Substitutions in a minibinder against ComFB

An arginine stands out on the helical site considered here, offering both a charged tip for pairing and a long stem for nonpolar contact. It belongs to the target, competence protein ComFB from Alicyclobacillus, and the binder was a 90-residue minibinder. All structures and changes in binding below were computed, and none was measured.

Target sequence: MPIVNVTEQLATQLLQDSEIYDLLKCKCEQCISDVLAMALNRLPARYVTTDTGRVFVNASYYLHPQLQSDIVTELTRSALQVSSHPHHAQQPKVADTP

Starting binder: SNGLRVSKRQFLRLNIALGKAEFDNPNFWNMSASEAIQVAARKVGEYLSEVEKRILKALYYLVKKEHRDSLPGRFLIREDKDNVELEFYV

Folding the sequences together gives this model.
């Protein structure tokens, strides 16, 4: 039976589906991962077991009314911080070399 | 009177505004609550209704770790198709 970190799933979803995404100057996979890691390290983990994971994730809003607000504020702060001081915010013209 | 209702989009923007305010102001949580809420309201970038101002105030105290347990009551966040409702209980 799988376990799921509800905080991580909600944070990932909110980052992709909200205006927080537009705060990022660089939207590469590494920058997105940096934002998620930074935010998740400041958020409490919430593990649940899932038989029907989609339904249970939606229900978490009703069980923990503070969770969405904490996630959004931490994601916002983290997105702004990564955008201001990215690990690799080089010029796009330099091109991507492996 | 205990239910405050706002669109999901505006609810998200109010939470983003708190994050922006905190990011731009290292002393954000040391300001007076009234001043901090006004600073956060400015980050929304548009006029706020009285309901939205009350929700922002509730969210300010929810996110402020020092005052989370001191809220006179708790509230539930409910979601429907397009809206979020904060229902306060004591």
């Amino acid at each position: 039976m799988p376990i799921v970190n509800v905080t991580e799933q909600l944070a990932t979803q909110l980052l992709q589906d909200s205006e927080i995404y537009d705060l990022l100057k660089c939207k590469c996979e590494q920058c997105i991962s940096d934002v998620l890691a930074m935010a998740l390290n400041r958020l409490p983990a919430r593990y649940v077991t899932t038989d029907t994971g989609r339904v249970f994730v939606n229900a978490s809003y009703y069980l923990h009314p503070q969770l969405q607000s904490d996630i959004v504020t931490e994601l916002t702060r983290s997105a702004l911080q990564v955008s201001s001081h990215p690990h690799h915010a080089q010029q796009p013209k330099v091109a991507d070399t492996p | 009177s205990n239910g405050l209702r706002v669109s999901k989009r505006q609810f998200l923007r109010l939470n983003i505004a708190l994050g922006k305010a905190e990011f731009d102001n290292p002393n954000f949580w040391n300001m007076s609550a009234s001043e901090a809420i006004q600073v956060a309201a400015r980050k929304v970038g548009e006029y706020l209704s009285e309901v939205e101002k009350r929700i922002l105030k509730a969210l300010y105290y929810l996110v402020k770790k020092e005052h989370r347990d001191s809220l006179p009551g708790r509230f539930l966040i409910r979601e429907d198709k397009d809206n979020v409702e904060l229902e306060f209980y004591v």

In the starting model, that arginine, target R77, met E22 and F23 of the binder's first helix. The same helix laid L12 and I16 against the target and paired R9 and R13 with target E19. The binder's third helix and second strand supplied the remaining contacts.

1. L18H scored below the starting design. Binder L18, in the first helix, had only grazed target T73, and the candidate could not be placed reliably on the target. That marginal contact does little to explain the loss, though histidine may have supported the binder's helix less well.

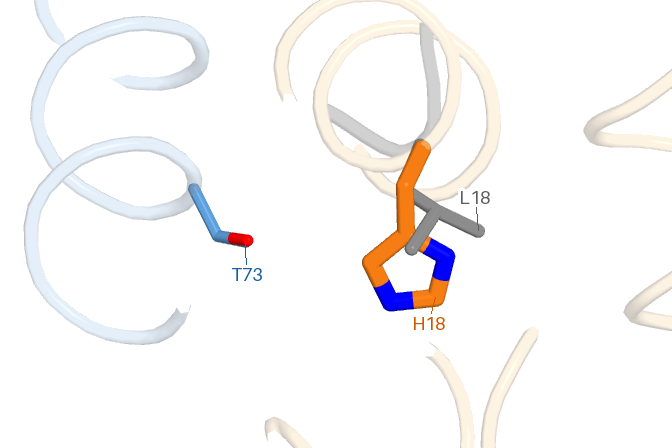
L18H beside target T73, with the old side chain gray, the new one orange and target residues blue. Each close-up shows one of several predicted models, with close polar atoms joined by dashes; the discussion ignores those that don't recur across predictions.

2. With R13E and E79L together, computed binding went down. Binder R13 had formed a salt bridge with target E19, while E79, in the second strand, had a backbone hydrogen bond with target Y62. No dependable complex emerged. Repulsion between the new glutamate and E19 is plausible, but this pair alone could not assign the blame.

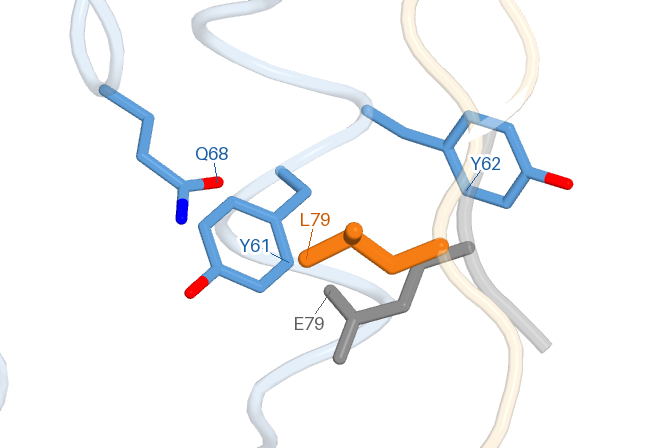
E79L with target Y61, Y62 and Q68.

3. I16Y was predicted to be deleterious. Binder I16 had nestled against target E19, I20 and T76 from the first helix. The candidate's placement was uncertain, so it is only an inference that the bulkier tyrosine did not fit there.

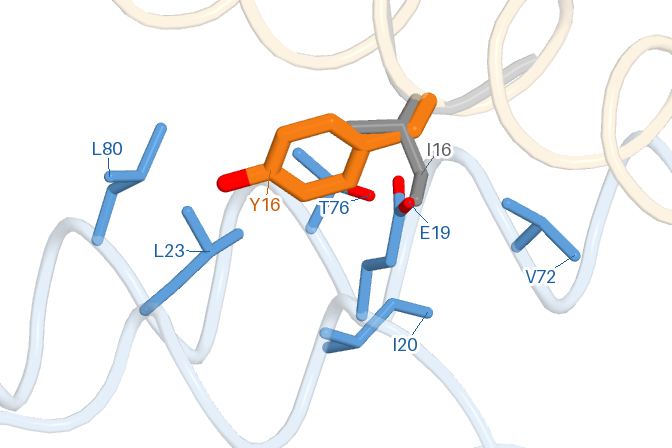
I16Y laid onto the earlier pose, among target E19, I20, L23, V72, T76 and L80.

4. The pair N15T and E22I came out behind in the prediction. Binder N15 had hydrogen-bonded to target S69 and touched V72, and binder E22 had paired with target R77. No trustworthy pose resulted. Threonine has less reach than asparagine and isoleucine cannot form a salt bridge, so either could have been responsible.

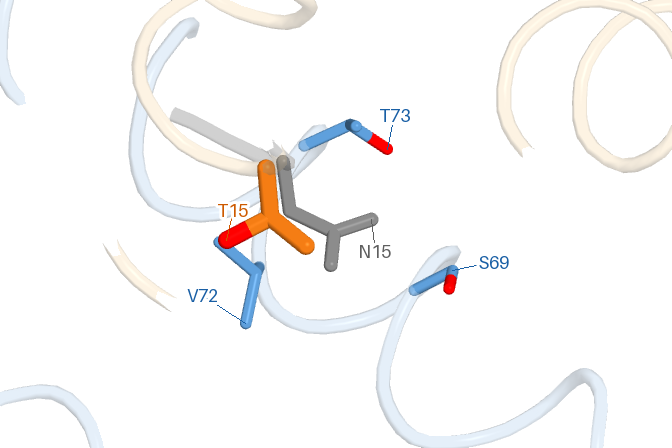
N15T laid onto the earlier pose, near target S69, V72 and T73.

5. L18Q with F23Q scored below the current lead, still the starting design. Binder F23 had rested on target R77, L80 and Q81, whereas L18 hardly reached the target. Losing the aromatic surface seems the likelier cause, but the substitutions were not separated and the new contacts were unresolved.

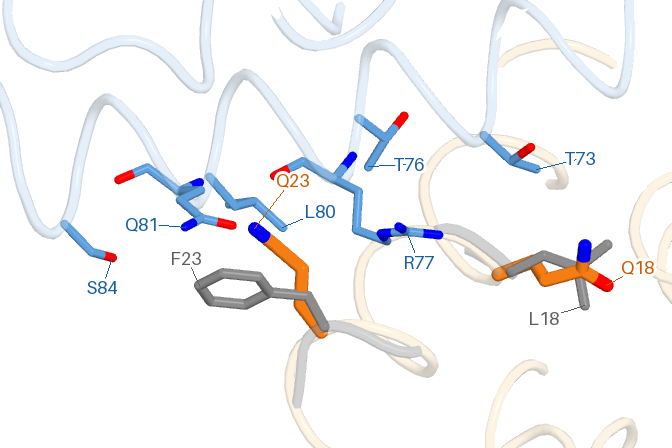
F23Q and L18Q laid onto the earlier pose, with target T73, T76, R77, L80, Q81 and S84.

6. I16H lowered computed binding and left the binder's position uncertain. Both histidine and tyrosine replaced a branched aliphatic side chain with a flat, partly polar ring, which suggests that the patch around target I20 prefers a compact hydrophobic partner.

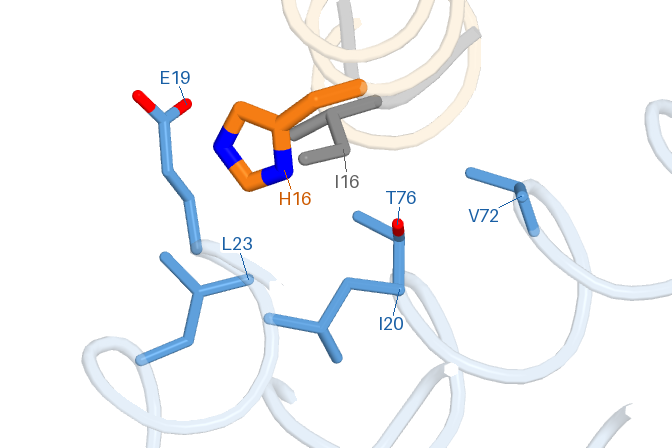
I16H laid onto the earlier pose, among target E19, I20, L23, V72 and T76.

7. G19Y plus F23N was deleterious in the prediction. Binder G19, in the first helix, had lightly brushed target T73, T76 and R77. Tyrosine might crowd that close approach, while asparagine would give up the ring contact of F23. With two substitutions and no credible pose, neither explanation was isolated.

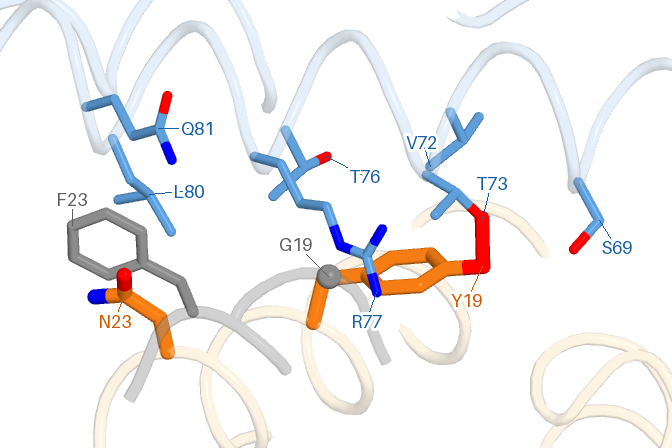
G19Y and F23N with target S69, V72, T73, T76, R77, L80 and Q81.

8. V63E was predicted to be neutral and was not kept. Binder V63, in the third helix, had leaned on target T73, and the glutamate's contacts could not be established. The valine's packing may have contributed little.

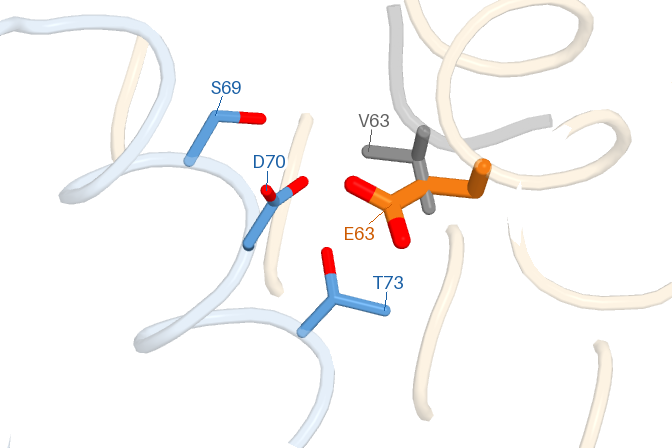
V63E near target S69, D70 and T73.

9. L12E came out behind in the prediction. Binder L12 had lain against target S18 and V72, and the candidate found no well-defined position. Burying a carboxylate beside a valine, close to target D17 and E19, would probably be costly.

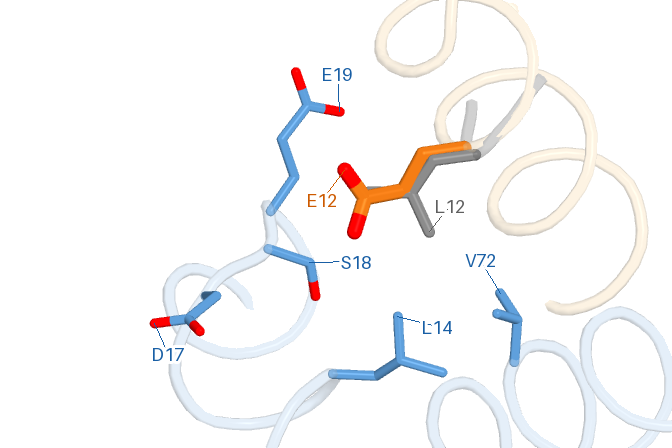
L12E laid onto the earlier pose, with target L14, D17, S18, E19 and V72.

10. E79L alone scored above the starting design and became the current lead. The backbone hydrogen bond with target Y62 gave way to leucine packing against target Q68, so a nonpolar side chain may suit this edge better. Elsewhere, binder I16 gained contact with target L23, while binder N15 and F23 lost their packing against target S69 and Q81, respectively. This result also pointed to R13E as the liability in candidate 2.

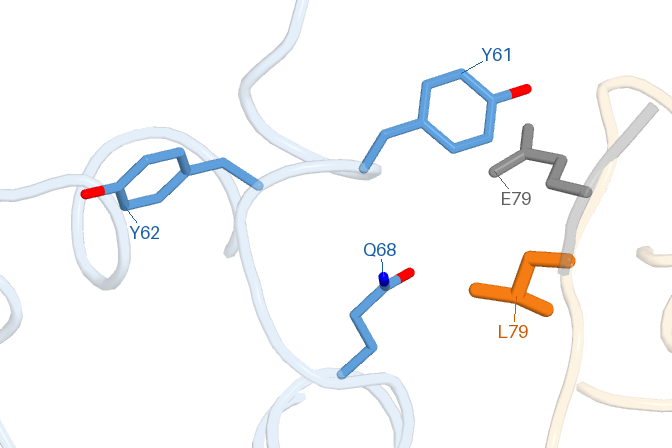
E79L beside target Y61, Y62 and Q68.

11. Computed binding fell with R13K, made on the new lead. The arginine had both lain along target E19 and formed a salt bridge with it, but lysine scarcely reached it. The binder shifted, bringing its L62 against target S69. Positive charge alone was apparently not enough, and arginine's length and broad tip probably mattered.

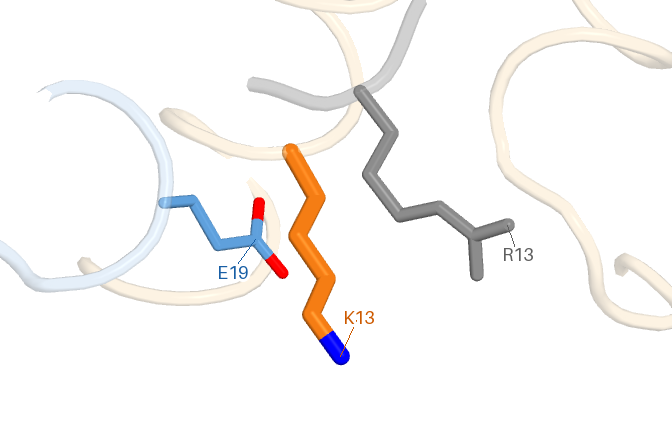
R13K facing target E19.

12. N15T and E22I, now combined with L79, scored far below the current lead. In that lead, binder N15 still hydrogen-bonded to target S69, and binder E22 still paired with target R77. The candidate again lacked a reliable pose, suggesting that at least one of these polar residues was important in both backgrounds.

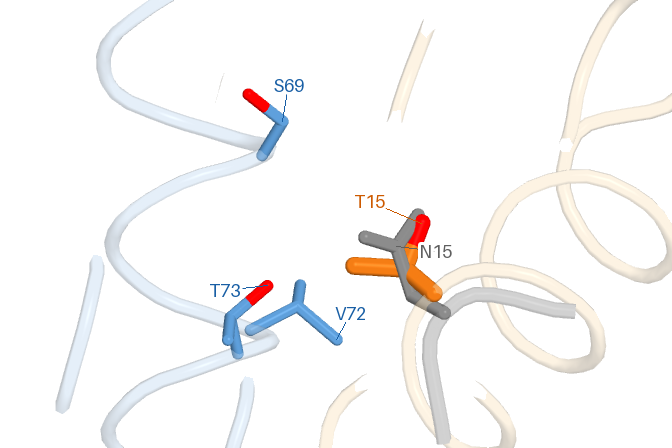
N15T with target S69, V72 and T73.

13. V63K raised computed binding sharply and was carried forward. Where valine had simply touched target T73, lysine formed a salt bridge with target D70, lay against S69 and hydrogen-bonded to its side chain and backbone. Binder N15 and F23 recovered the packing lost in candidate 10, and I16 lost contact with target L23. Since glutamate here had brought no gain, albeit on an earlier lead, the benefit probably came from the positive, hydrogen-donating tip more than from length.

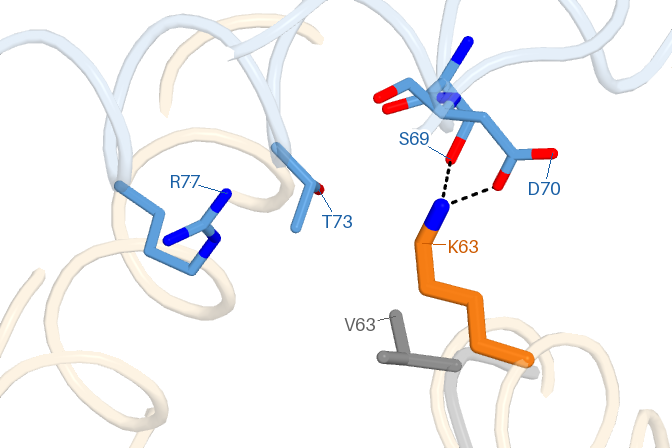
V63K among target S69, D70, T73 and R77.

14. F23E together with R78M came out far behind in the prediction, with no convincing placement. Binder R78, in the second strand, had made no stable contact with the target, while F23 had covered target R77, L80 and Q81. Suspicion falls on the loss of the ring, although an effect of R78M on the binder's fold cannot be excluded.

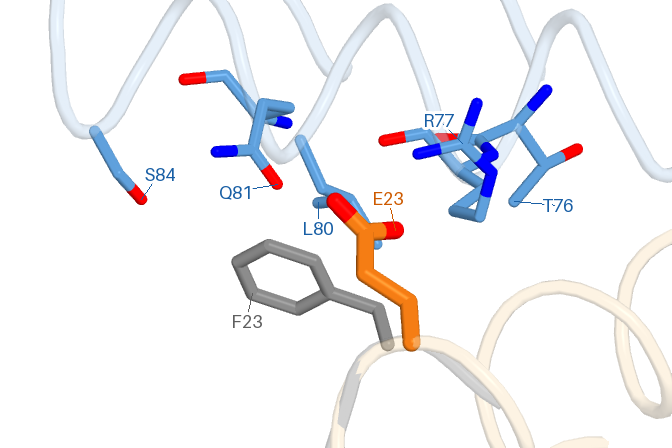
F23E laid onto the earlier pose, with target T76, R77, L80, Q81 and S84.

15. G19S was predicted to be strongly deleterious. The glycine had only skimmed target T73, T76 and R77, yet the serine candidate could not be positioned with confidence. The helices may pass too closely here for even a small side chain, which would also fit the candidate containing G19Y.

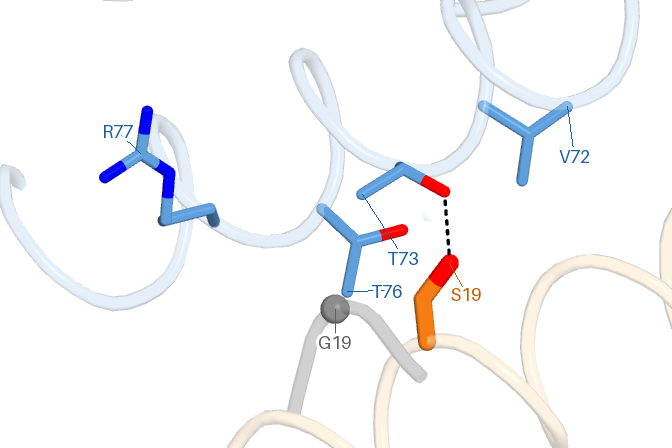
G19S opposite target V72, T73, T76 and R77.

16. E66R with I77K scored above the current lead, and both were kept. Binder E66, in the third helix, had no lasting target contact, whereas arginine lay against target D70, formed a salt bridge with it and hydrogen-bonded to the backbone of target R42. In the second strand, I77 had touched target P65, but lysine held no steady contact. The contacts suggest that E66R drove the gain, though it was never tried alone.

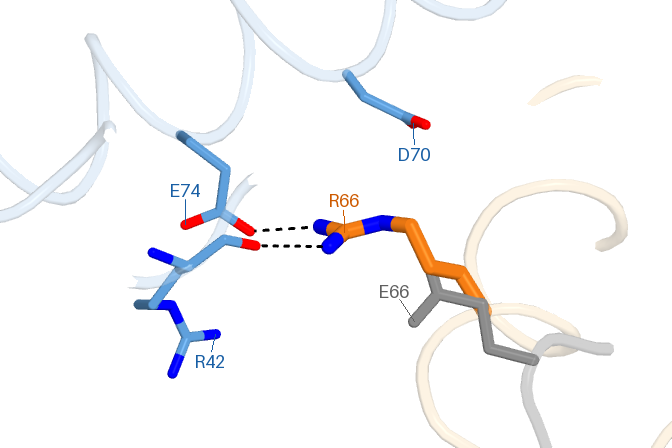
E66R with target R42, D70 and E74.

The best design overall was candidate 16, which carried V63K, E66R, I77K and E79L. It scored far above the start, and its interface was predicted with confidence.

Final binder: SNGLRVSKRQFLRLNIALGKAEFDNPNFWNMSASEAIQVAARKVGEYLSEVEKRILKALYYLKKKRHRDSLPGRFLKRLDKDNVELEFYV

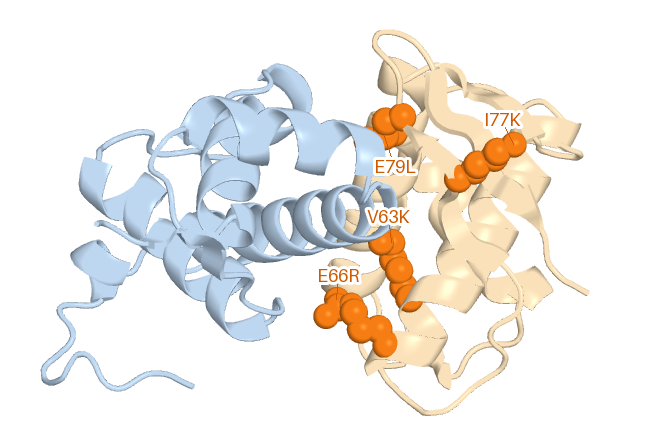
The whole final complex, with the target pale blue, the binder pale orange and side chains that differ from the start as orange spheres.

The predictions favor a first helix that keeps its nonpolar face: binder L12 against target V72, a compact aliphatic I16 against E19 and I20, and F23 over R77, L80 and Q81. Position 19 is best left as glycine. Around that face, they favor arginine at binder 13 for target E19, accompanied by R9, which reached target D17 and E19 in the final model. They also favor keeping binder N15, which hydrogen-bonded to target S69, and E22, which ended up paired with target R42 while still touching R77. N15, E22 and F23 were only changed alongside other residues, so their individual roles are less certain.

On the third helix, the predictions favor long, positive side chains near target D70, clearly lysine at 63 and probably arginine at 66. Leucine was preferred to glutamate at binder 79, although its contact with target Q68 did not persist in the final model. The changes to avoid in the binder are an acid at 12 or 13, lysine at 13, polar rings at 16 or 18, added bulk at 19 and, most likely, polar replacements for F23.